Fitting two binder helices to an acid-rimmed, greasy groove on HapK

The target here is the REDY-like protein HapK from Rubrobacteraceae, and the site poses a mixed chemical problem. Its centre is greasy, with Leu71, Met75, Leu84 and Val87 on helices and Met4, Val93 and Met97 on strands. Around that lie acids, Glu76, Glu78, Glu86 and Glu89, along with the polar Gln81 and Gln95. A binder has to fill the greasy part snugly while giving the acids something they can live beside.

The starting design is a 93-residue helical minibinder that meets this surface with its helices 2 and 4. The structures are predicted, and every verdict on binding below comes from interface scores computed on them, not from an experiment.

Target sequence: MPTMIVLVNLKEHVAPEEYERWLDERYVPAILDLPSVDEWRGHRVSGLAESGGEPPYGYIVTVEINDREQLGRDMESERVQTLLGEVGEYAEVTQLMTERFV
Starting binder sequence: MSVAEELREAYAKSPDDFPELVRYLMRALARRGFRDPADSEEVVEELEEIIEFLKGSDDPDARRLYNAAQFYAQFFAFLAAEEAARAERAASQ

Structure prediction before any mutation:
């Protein structure tokens, strides 16, 4: 079962509170309605664990996906396409498909 | 017919319907890429044609479609790289 990891940096003009409100009120509820998605977890990065340097990302998101074929069907939705277009107004994202090994 | 040719023809015939055609094509590409990771490289190439066509537009609908297309292309470029790495490991075994 794949886990999608999303590395997020907000665009310069975007307030974190604005992004988090949009996630809470619109984006996350819609994503969790998808049959292929079991969980969506967002993490605000507070810093590097071993140093005081600047972390490379502002947020890290994990999405638990239960069925790759169903994800494809879910992604056919105009609603999902619209939501993905809106993400780009808030943030630059890097998506990684991963597989849990432990 | 290539995605670029379809877009040029559709725009020439009905500019007002063009965003709907783009939305349809992007959904079809996403389904194809999710169903078969081996298709991811070709899916990326077709999404890049859409991205290039939408590049620089000031229309709000076109801007949102551009963002969505970049999102899909980034995702399928990752899948294509994974597929290539898997094939290389298999060939080296």
């Amino acid at each position: 079962m794949p886990t999608m990891i999303v590395l997020v940096n907000l665009k310069e003009h975007v307030a974190p509170e604005e992004y988090e409100r949009w996630l809470d009120e619109r984006y996350v509820p819609a994503i969790l309605d998808l049959p292929s998605v079991d969980e969506w977890r967002g993490h605000r990065v507070s810093g590097l664990a071993e140093s005081g340097g600047e972390p490379p990302y502002g947020y890290i998101v994990t999405v638990e996906i239960n069925d790759r074929e169903q994800l494809g069907r879910d992604m056919e939705s105009e609603r999902v396409q619209t939501l993905l277009g809106e993400v780009g107004e808030y943030a630059e994202v890097t998506q990684l498909m991963t597989e849990r090994f432990v | 017919m290539s995605v670029a040719e379809e877009l040029r023809e559709a725009y020439a015939k009905s500019p007002d319907d063009f965003p709907e055609l783009v939305r349809y094509l992007m959904r079809a590409l996403a389904r194809r890429g999710f169903r078969d990771p081996a298709d991811s490289e070709e899916v990326v190439e077709e999404l890049e044609e859409i991205i290039e066509f939408l590049k620089g537009s000031d229309d709000p609908d076109a801007r949102r479609l551009y963002n969505a297309a970049q999102f899909y292309a980034q995702f399928f470029a990752f899948l294509a790289a994974e597929e290539a790495a898997r094939a290389e490991r298999a060939a080296s075994q």

Q: What happens to binding of the target when the binder carries Phe71Leu, a mutation in the middle of helix 4?
A: Binding probably improves. Phe71 packs on the target's Leu84, Val87, Val93 and Gln95, and its backbone hydrogen-bonds to Gln95. Leu71 keeps all of that, and neighbouring Ala68 now also packs on Leu84. A likely reason is that the smaller side chain still fills the greasy pocket while letting the helix sit closer. Leu71 is carried forward.

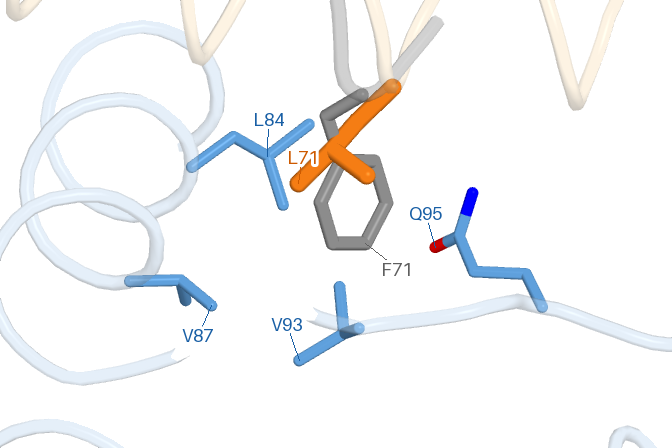
Close-up of Phe71Leu, with the old side chain in gray, the new one in orange and the target's Leu84, Val87, Val93 and Gln95 in blue. Each close-up shows one of several predicted models, with close polar atoms joined by dashes; the text goes by what most predictions agree on, which may be fewer bonds.

Q: Does Ala68Gln, one turn before Leu71 on helix 4, undermine what the parent sequence already does well against the target?
A: Yes, it is predicted to undermine it. Ala68 packs on the target's Leu84, whereas the model finds no settled position for Gln68. Probably a long polar side chain is a poor partner for a leucine. Ala68 stays.

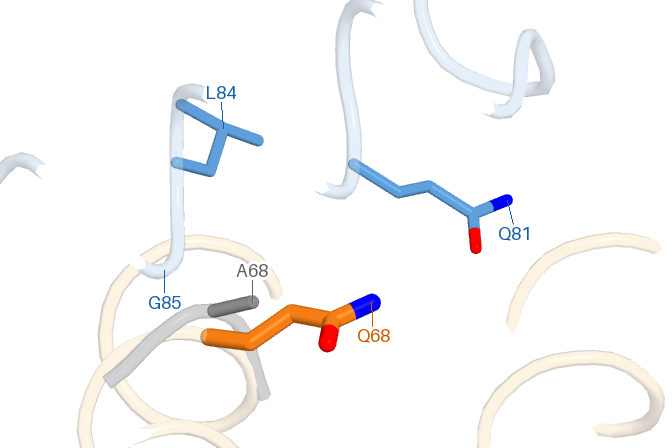
Close-up of Ala68Gln beside the target's Gln81, Leu84 and Gly85.

Q: Gain, loss or no change from Arg27Asn, on helix 2 near the target's acids?
A: A loss, by prediction. Arg27 packs on the target's Glu76 and Glu78. Asn27 gives that up for a hydrogen bond to Gln81, and the binder's Arg23 and Met26 stop packing on Gln81, though Tyr72 gains a hydrogen bond to it. Asparagine is shorter and uncharged, so it probably offers the acids less. Arg27 stays.

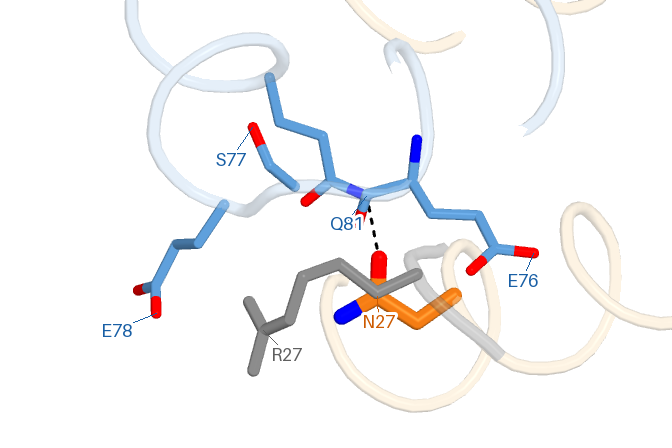
Close-up of Arg27Asn with the target's Glu76, Ser77, Glu78 and Gln81.

Q: Kindly let me know what you would expect Arg64Leu, near the start of helix 4, to do to the strength of binding, if anything.
A: It probably strengthens it. Arg64 packs on the target's Gly85 and Glu89 and forms a salt bridge with Glu89. Leu64 packs on both and on Glu86 as well. The salt bridge isn't lost to the interface, because the binder's Arg63 now makes one with Glu89, and Asn67 adds a hydrogen bond to the same residue. It seems that one arginine is enough here, freeing position 64 for packing. Leu64 joins the parent sequence.

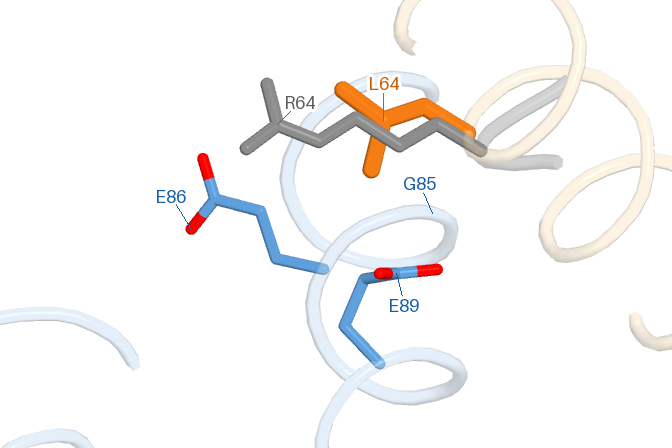
Close-up of Arg64Leu against the target's Gly85, Glu86 and Glu89.

Q: Assess whether Ala68Gln, tried again now that the binder has Leu64, damages binding to the target.
A: It does, and predicted binding suffers. This time Gln68 finds a place, hydrogen-bonding to and packing on the target's Gln81, but it loses Ala68's packing on Leu84. Elsewhere, Arg23's backbone hydrogen bond to Gln81, Arg31's packing on Glu76 and Leu71's packing on Val87 all go. The new polar contact probably doesn't repay the lost greasy ones. Ala68 stays again.

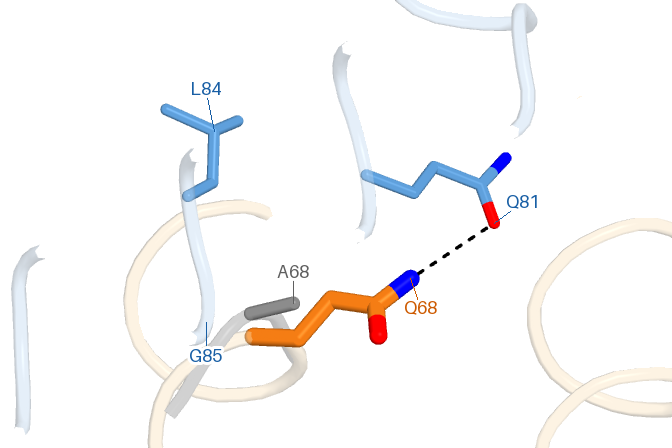
Close-up of Ala68Gln in the Leu64 background, with the target's Gln81, Leu84 and Gly85.

Q: What happens to binding of the target when the binder carries Ala68Leu/Leu71Asn, two mutations one turn apart on helix 4?
A: Binding probably deteriorates. Leu68 packs on the target's Gln81 and Leu84, just as Ala68 does. Asn71 keeps the backbone hydrogen bond to Gln95 and adds one from its side chain, but holds only Leu84 of its former packing partners, losing Val87, Val93 and Gln95. A polar side chain in a greasy pocket is the likelier culprit, though the pair was only tested together. Neither is kept.

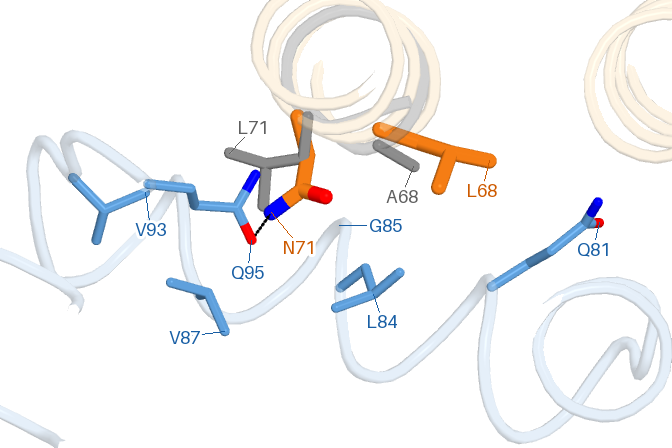
Close-up of Ala68Leu/Leu71Asn with the target's Gln81, Leu84, Gly85, Val87, Val93 and Gln95.

Q: Does Leu64Phe undermine what the parent sequence already does well against the target?
A: Yes, and by a large margin in the prediction. Phe64 keeps Leu64's packing on the target's Gly85, Glu86 and Glu89 and even reaches Thr82. What disappears is the salt bridge between the binder's Arg63 and Glu89. The bulky ring may crowd that arginine, but the contacts hardly account for so large a drop. Leu64 stays.

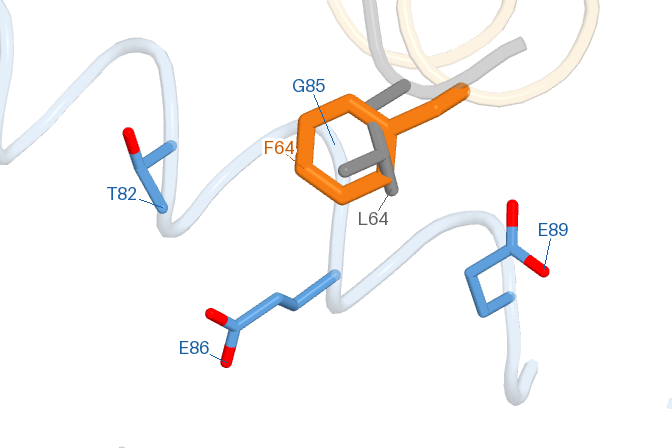
Close-up of Leu64Phe near the target's Thr82, Gly85, Glu86 and Glu89.

Q: Gain, loss or no change from Ala30Val, on helix 2?
A: A gain, by prediction. Ala30 only grazes the target's Glu76, while the larger Val30 packs on it. There are costs elsewhere: Arg27 no longer packs on Glu76, Leu64 on Glu86, or Phe75 on Leu71. Filling a little empty space probably helps, although the contact tally alone wouldn't have settled it. Val30 is carried forward.

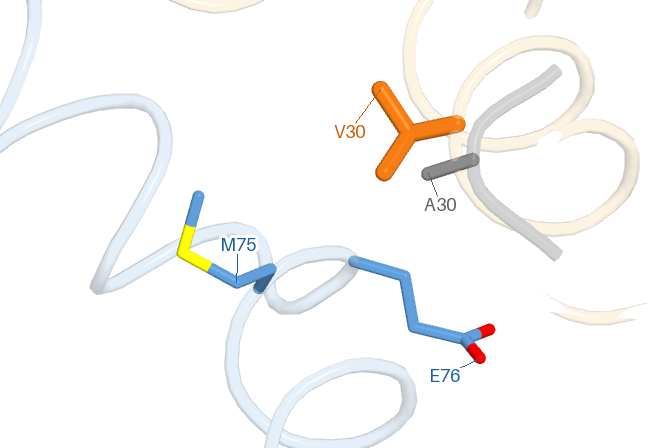
Close-up of Ala30Val beside the target's Met75 and Glu76.

Q: Kindly let me know what you would expect Arg63Glu, on helix 4, to do to the strength of binding, if anything.
A: It probably weakens it. Arg63 packs on the target's Glu89 and forms a salt bridge with it; Glu63 has no lasting contact. Leu64 and Asn67 also lose their contacts with Glu89. Arg23 picks up a salt bridge with Glu78 and a hydrogen bond to Gln81, evidently not enough to compensate. Two negative charges would be expected to repel. Arg63 stays.

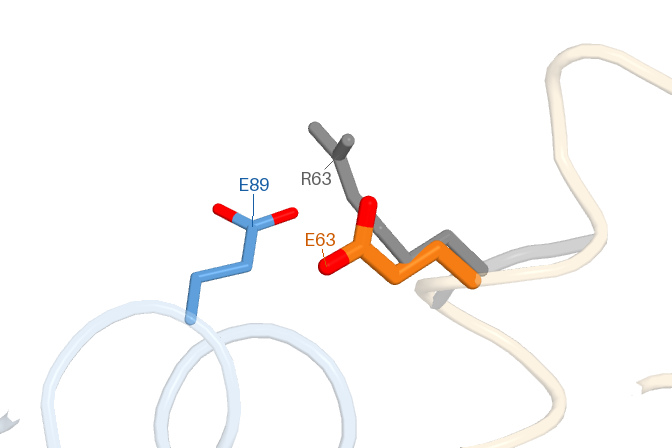
Close-up of Arg63Glu and the target's Glu89.

Q: Assess whether Phe34Met/Asn67Asp, one mutation on helix 2 and one on helix 4, damages binding to the target.
A: It does; predicted binding suffers badly. Phe34 packs on the target's Gly72 and Met75, and Met34 keeps only Gly72. Asn67 hydrogen-bonds through its side chain to the backbone of Gly85 and to Glu89; Asp67 still packs on Gly85 and Gly88 but makes neither bond. Arg63 loses its salt bridge with Glu89 too. Placing an acid near Glu89 is a plausible cause, but the two mutations can't be separated. Both are dropped.

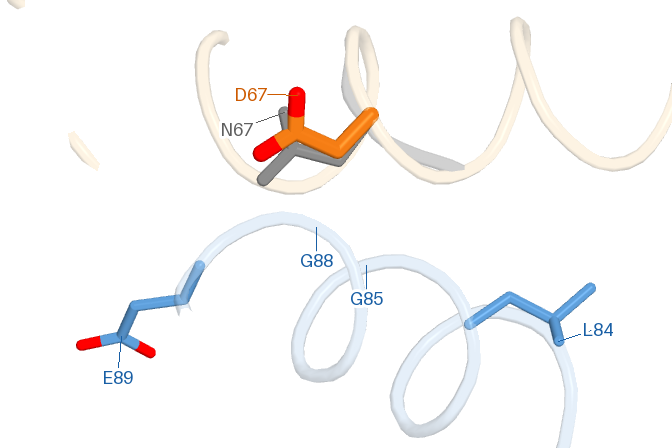
Close-up of Asn67Asp with the target's Leu84, Gly85, Gly88 and Glu89.

Q: What happens to binding of the target when the binder carries Tyr72Asn/Ala73Leu, neighbouring mutations on helix 4?
A: Binding probably improves, and the contacts don't explain why. Tyr72 hydrogen-bonds to the backbone of the target's Met75 and packs on Met75, Gln81 and Leu84, while Asn72 has just a hydrogen bond to Gln81. Position 73 has no lasting contact with the target before or after. Phe75 regains packing on Leu71, but Arg23, Met26 and Ala68 lose theirs on Gln81. Both mutations are carried forward, with the credit unassigned.

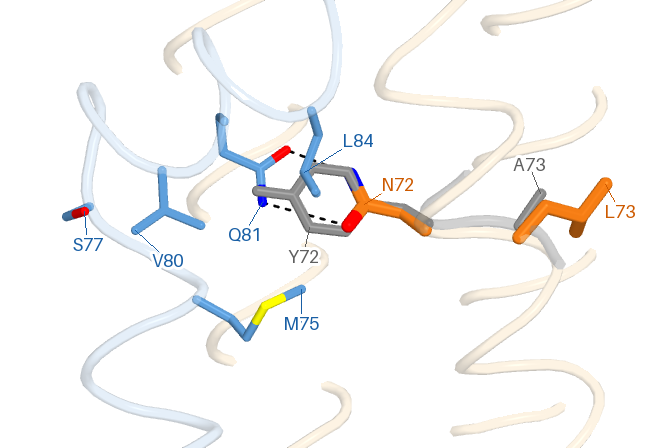
Close-up of Tyr72Asn/Ala73Leu with the target's Met75, Ser77, Val80, Gln81 and Leu84.

Q: Does Phe78Arg, towards the end of helix 4, undermine what the parent sequence already does well against the target?
A: Yes, it is predicted to undermine it. Phe78 packs on the target's Met97, and Arg78 makes no lasting contact. Phe75 also loses its packing on Leu71, and Glu82 its salt bridge with Arg68. A charged side chain is probably a poor substitute for an aromatic one beside methionine. Phe78 stays.

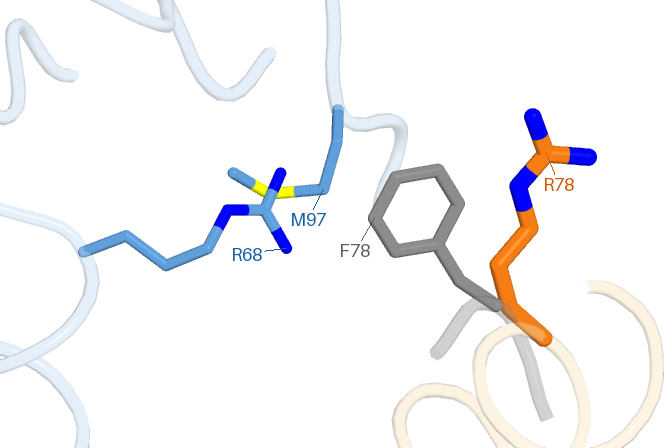
Close-up of Phe78Arg with the target's Arg68 and Met97.

Q: Gain, loss or no change from Arg31Lys/Leu71Phe, which changes a charged residue on helix 2 and puts phenylalanine back at 71?
A: A loss, by prediction. Lys31 still packs on the target's Glu76 but lacks Arg31's salt bridge with it. Phe71 packs on Leu84, Val93 and Gln95 but not Val87, and Gln74 loses a hydrogen bond to Gln95. The result agrees with the first step, where leucine did better at 71, though the lysine may share the blame. Arg31 and Leu71 stay.

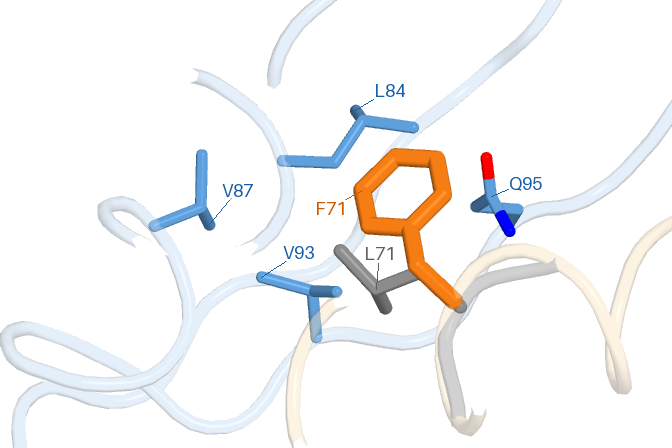
Close-up of Leu71Phe with the target's Leu84, Val87, Val93 and Gln95.

Q: Kindly let me know what you would expect Arg23Ser, on helix 2, to do to the strength of binding, if anything.
A: Probably nothing. Arg23 packs on the target's Glu78, and Ser23 hardly reaches it. Meanwhile Arg27 gains packing on Glu76 and Gln81 while losing its hydrogen bond to the backbone of Glu76. Arg27 may be covering for the missing side chain. The parent sequence keeps Arg23.

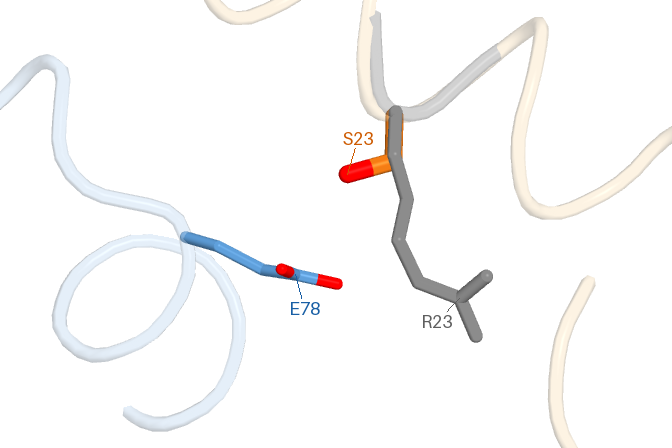
Close-up of Arg23Ser near the target's Glu78.

Q: Assess whether Phe76Ala, on helix 4, damages binding to the target.
A: It doesn't; predicted binding is stable. Neither Phe76 nor Ala76 has a lasting contact with the target, which fits the flat result. Small shifts elsewhere, with Phe75 gaining Met75 and Leu64 losing Gly85, seem to matter little. Phe76 stays.

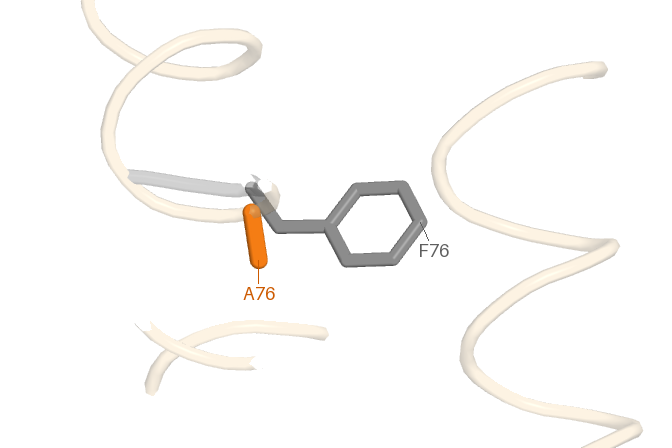
Close-up of Phe76Ala, with no target residue close enough to be drawn.

Q: What happens to binding of the target when the binder carries Ser92Gly, almost at the end of the chain?
A: Binding probably stays level. Position 92 doesn't touch the target with either residue, and no other contact changes. Ser92 stays.

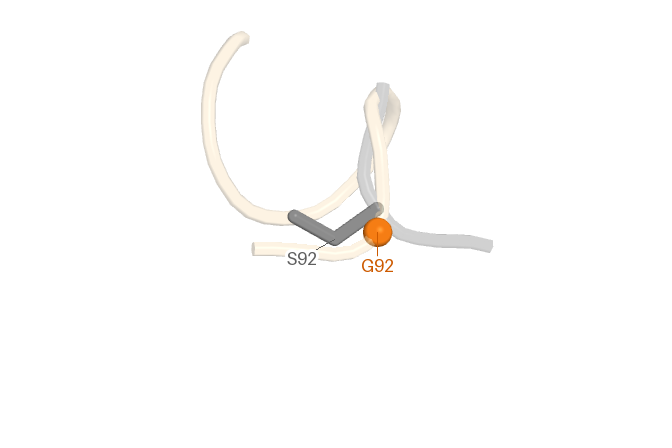
Close-up of Ser92Gly, with no target residue close enough to be drawn.

Q: Does Gln74Ser, on helix 4 facing the target's strands, undermine what the parent sequence already does well against the target?
A: Yes, it is predicted to undermine it. The side chain of Gln74 hydrogen-bonds to the backbone of the target's Val93 and Gln95, with a further hydrogen bond to Gln95. Ser74 makes none of these and only just approaches Gln95. Serine is probably too short to reach. Gln74 stays.

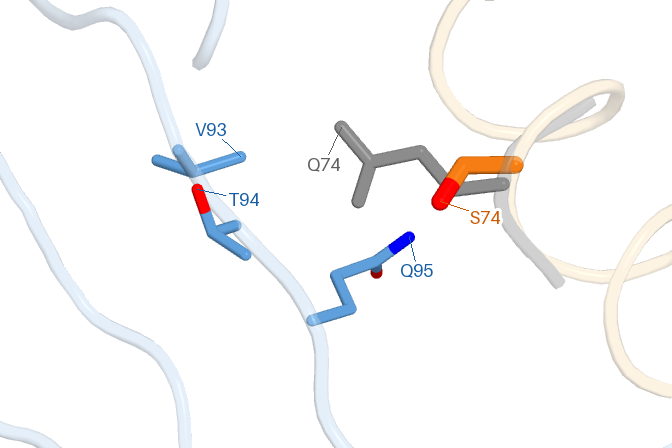
Close-up of Gln74Ser with the target's Val93, Thr94 and Gln95.

The best design overall is therefore the parent sequence left by Tyr72Asn/Ala73Leu, which also carries Phe71Leu, Arg64Leu and Ala30Val. Its binding is predicted to be far better than the starting design's.

Final binder sequence: MSVAEELREAYAKSPDDFPELVRYLMRALVRRGFRDPADSEEVVEELEEIIEFLKGSDDPDARLLYNAAQLNLQFFAFLAAEEAARAERAASQ

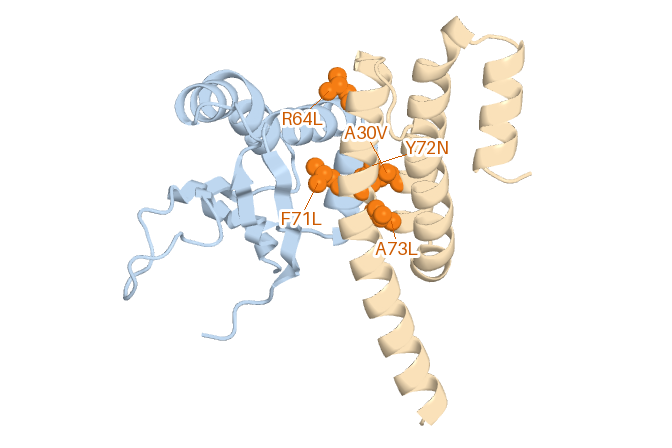
The whole final complex, with the target in pale blue, the binder in pale orange and the side chains that differ from the start as orange spheres.

What does this target want from a binder? The predictions favor a greasy stripe on helix 4 with closely matched sizes. Leucine suits position 71, facing Leu84, Val87 and Val93: it beats phenylalanine directly, and asparagine fails there in a paired test. Leucine also suits 64, ahead of both arginine and phenylalanine. Position 68 favors a small alanine over glutamine, while leucine there remains unresolved. Phe78 should stay aromatic rather than charged, and on helix 2 valine at 30 is favored over alanine.

Around that stripe, the acids favor arginine: Arg63 for Glu89, Arg27 for Glu76 and Glu78, and probably Arg31 for Glu76. Arg23 looks dispensable. Gln74 needs its length to reach the strand backbone. Phe34 and Asn67 look worth keeping, though they were only tested together, and the benefit of Asn72 with Leu73 is still unexplained. The things to avoid are an acid facing Glu89, polar side chains against the greasy centre, and extra bulk where leucine already fits.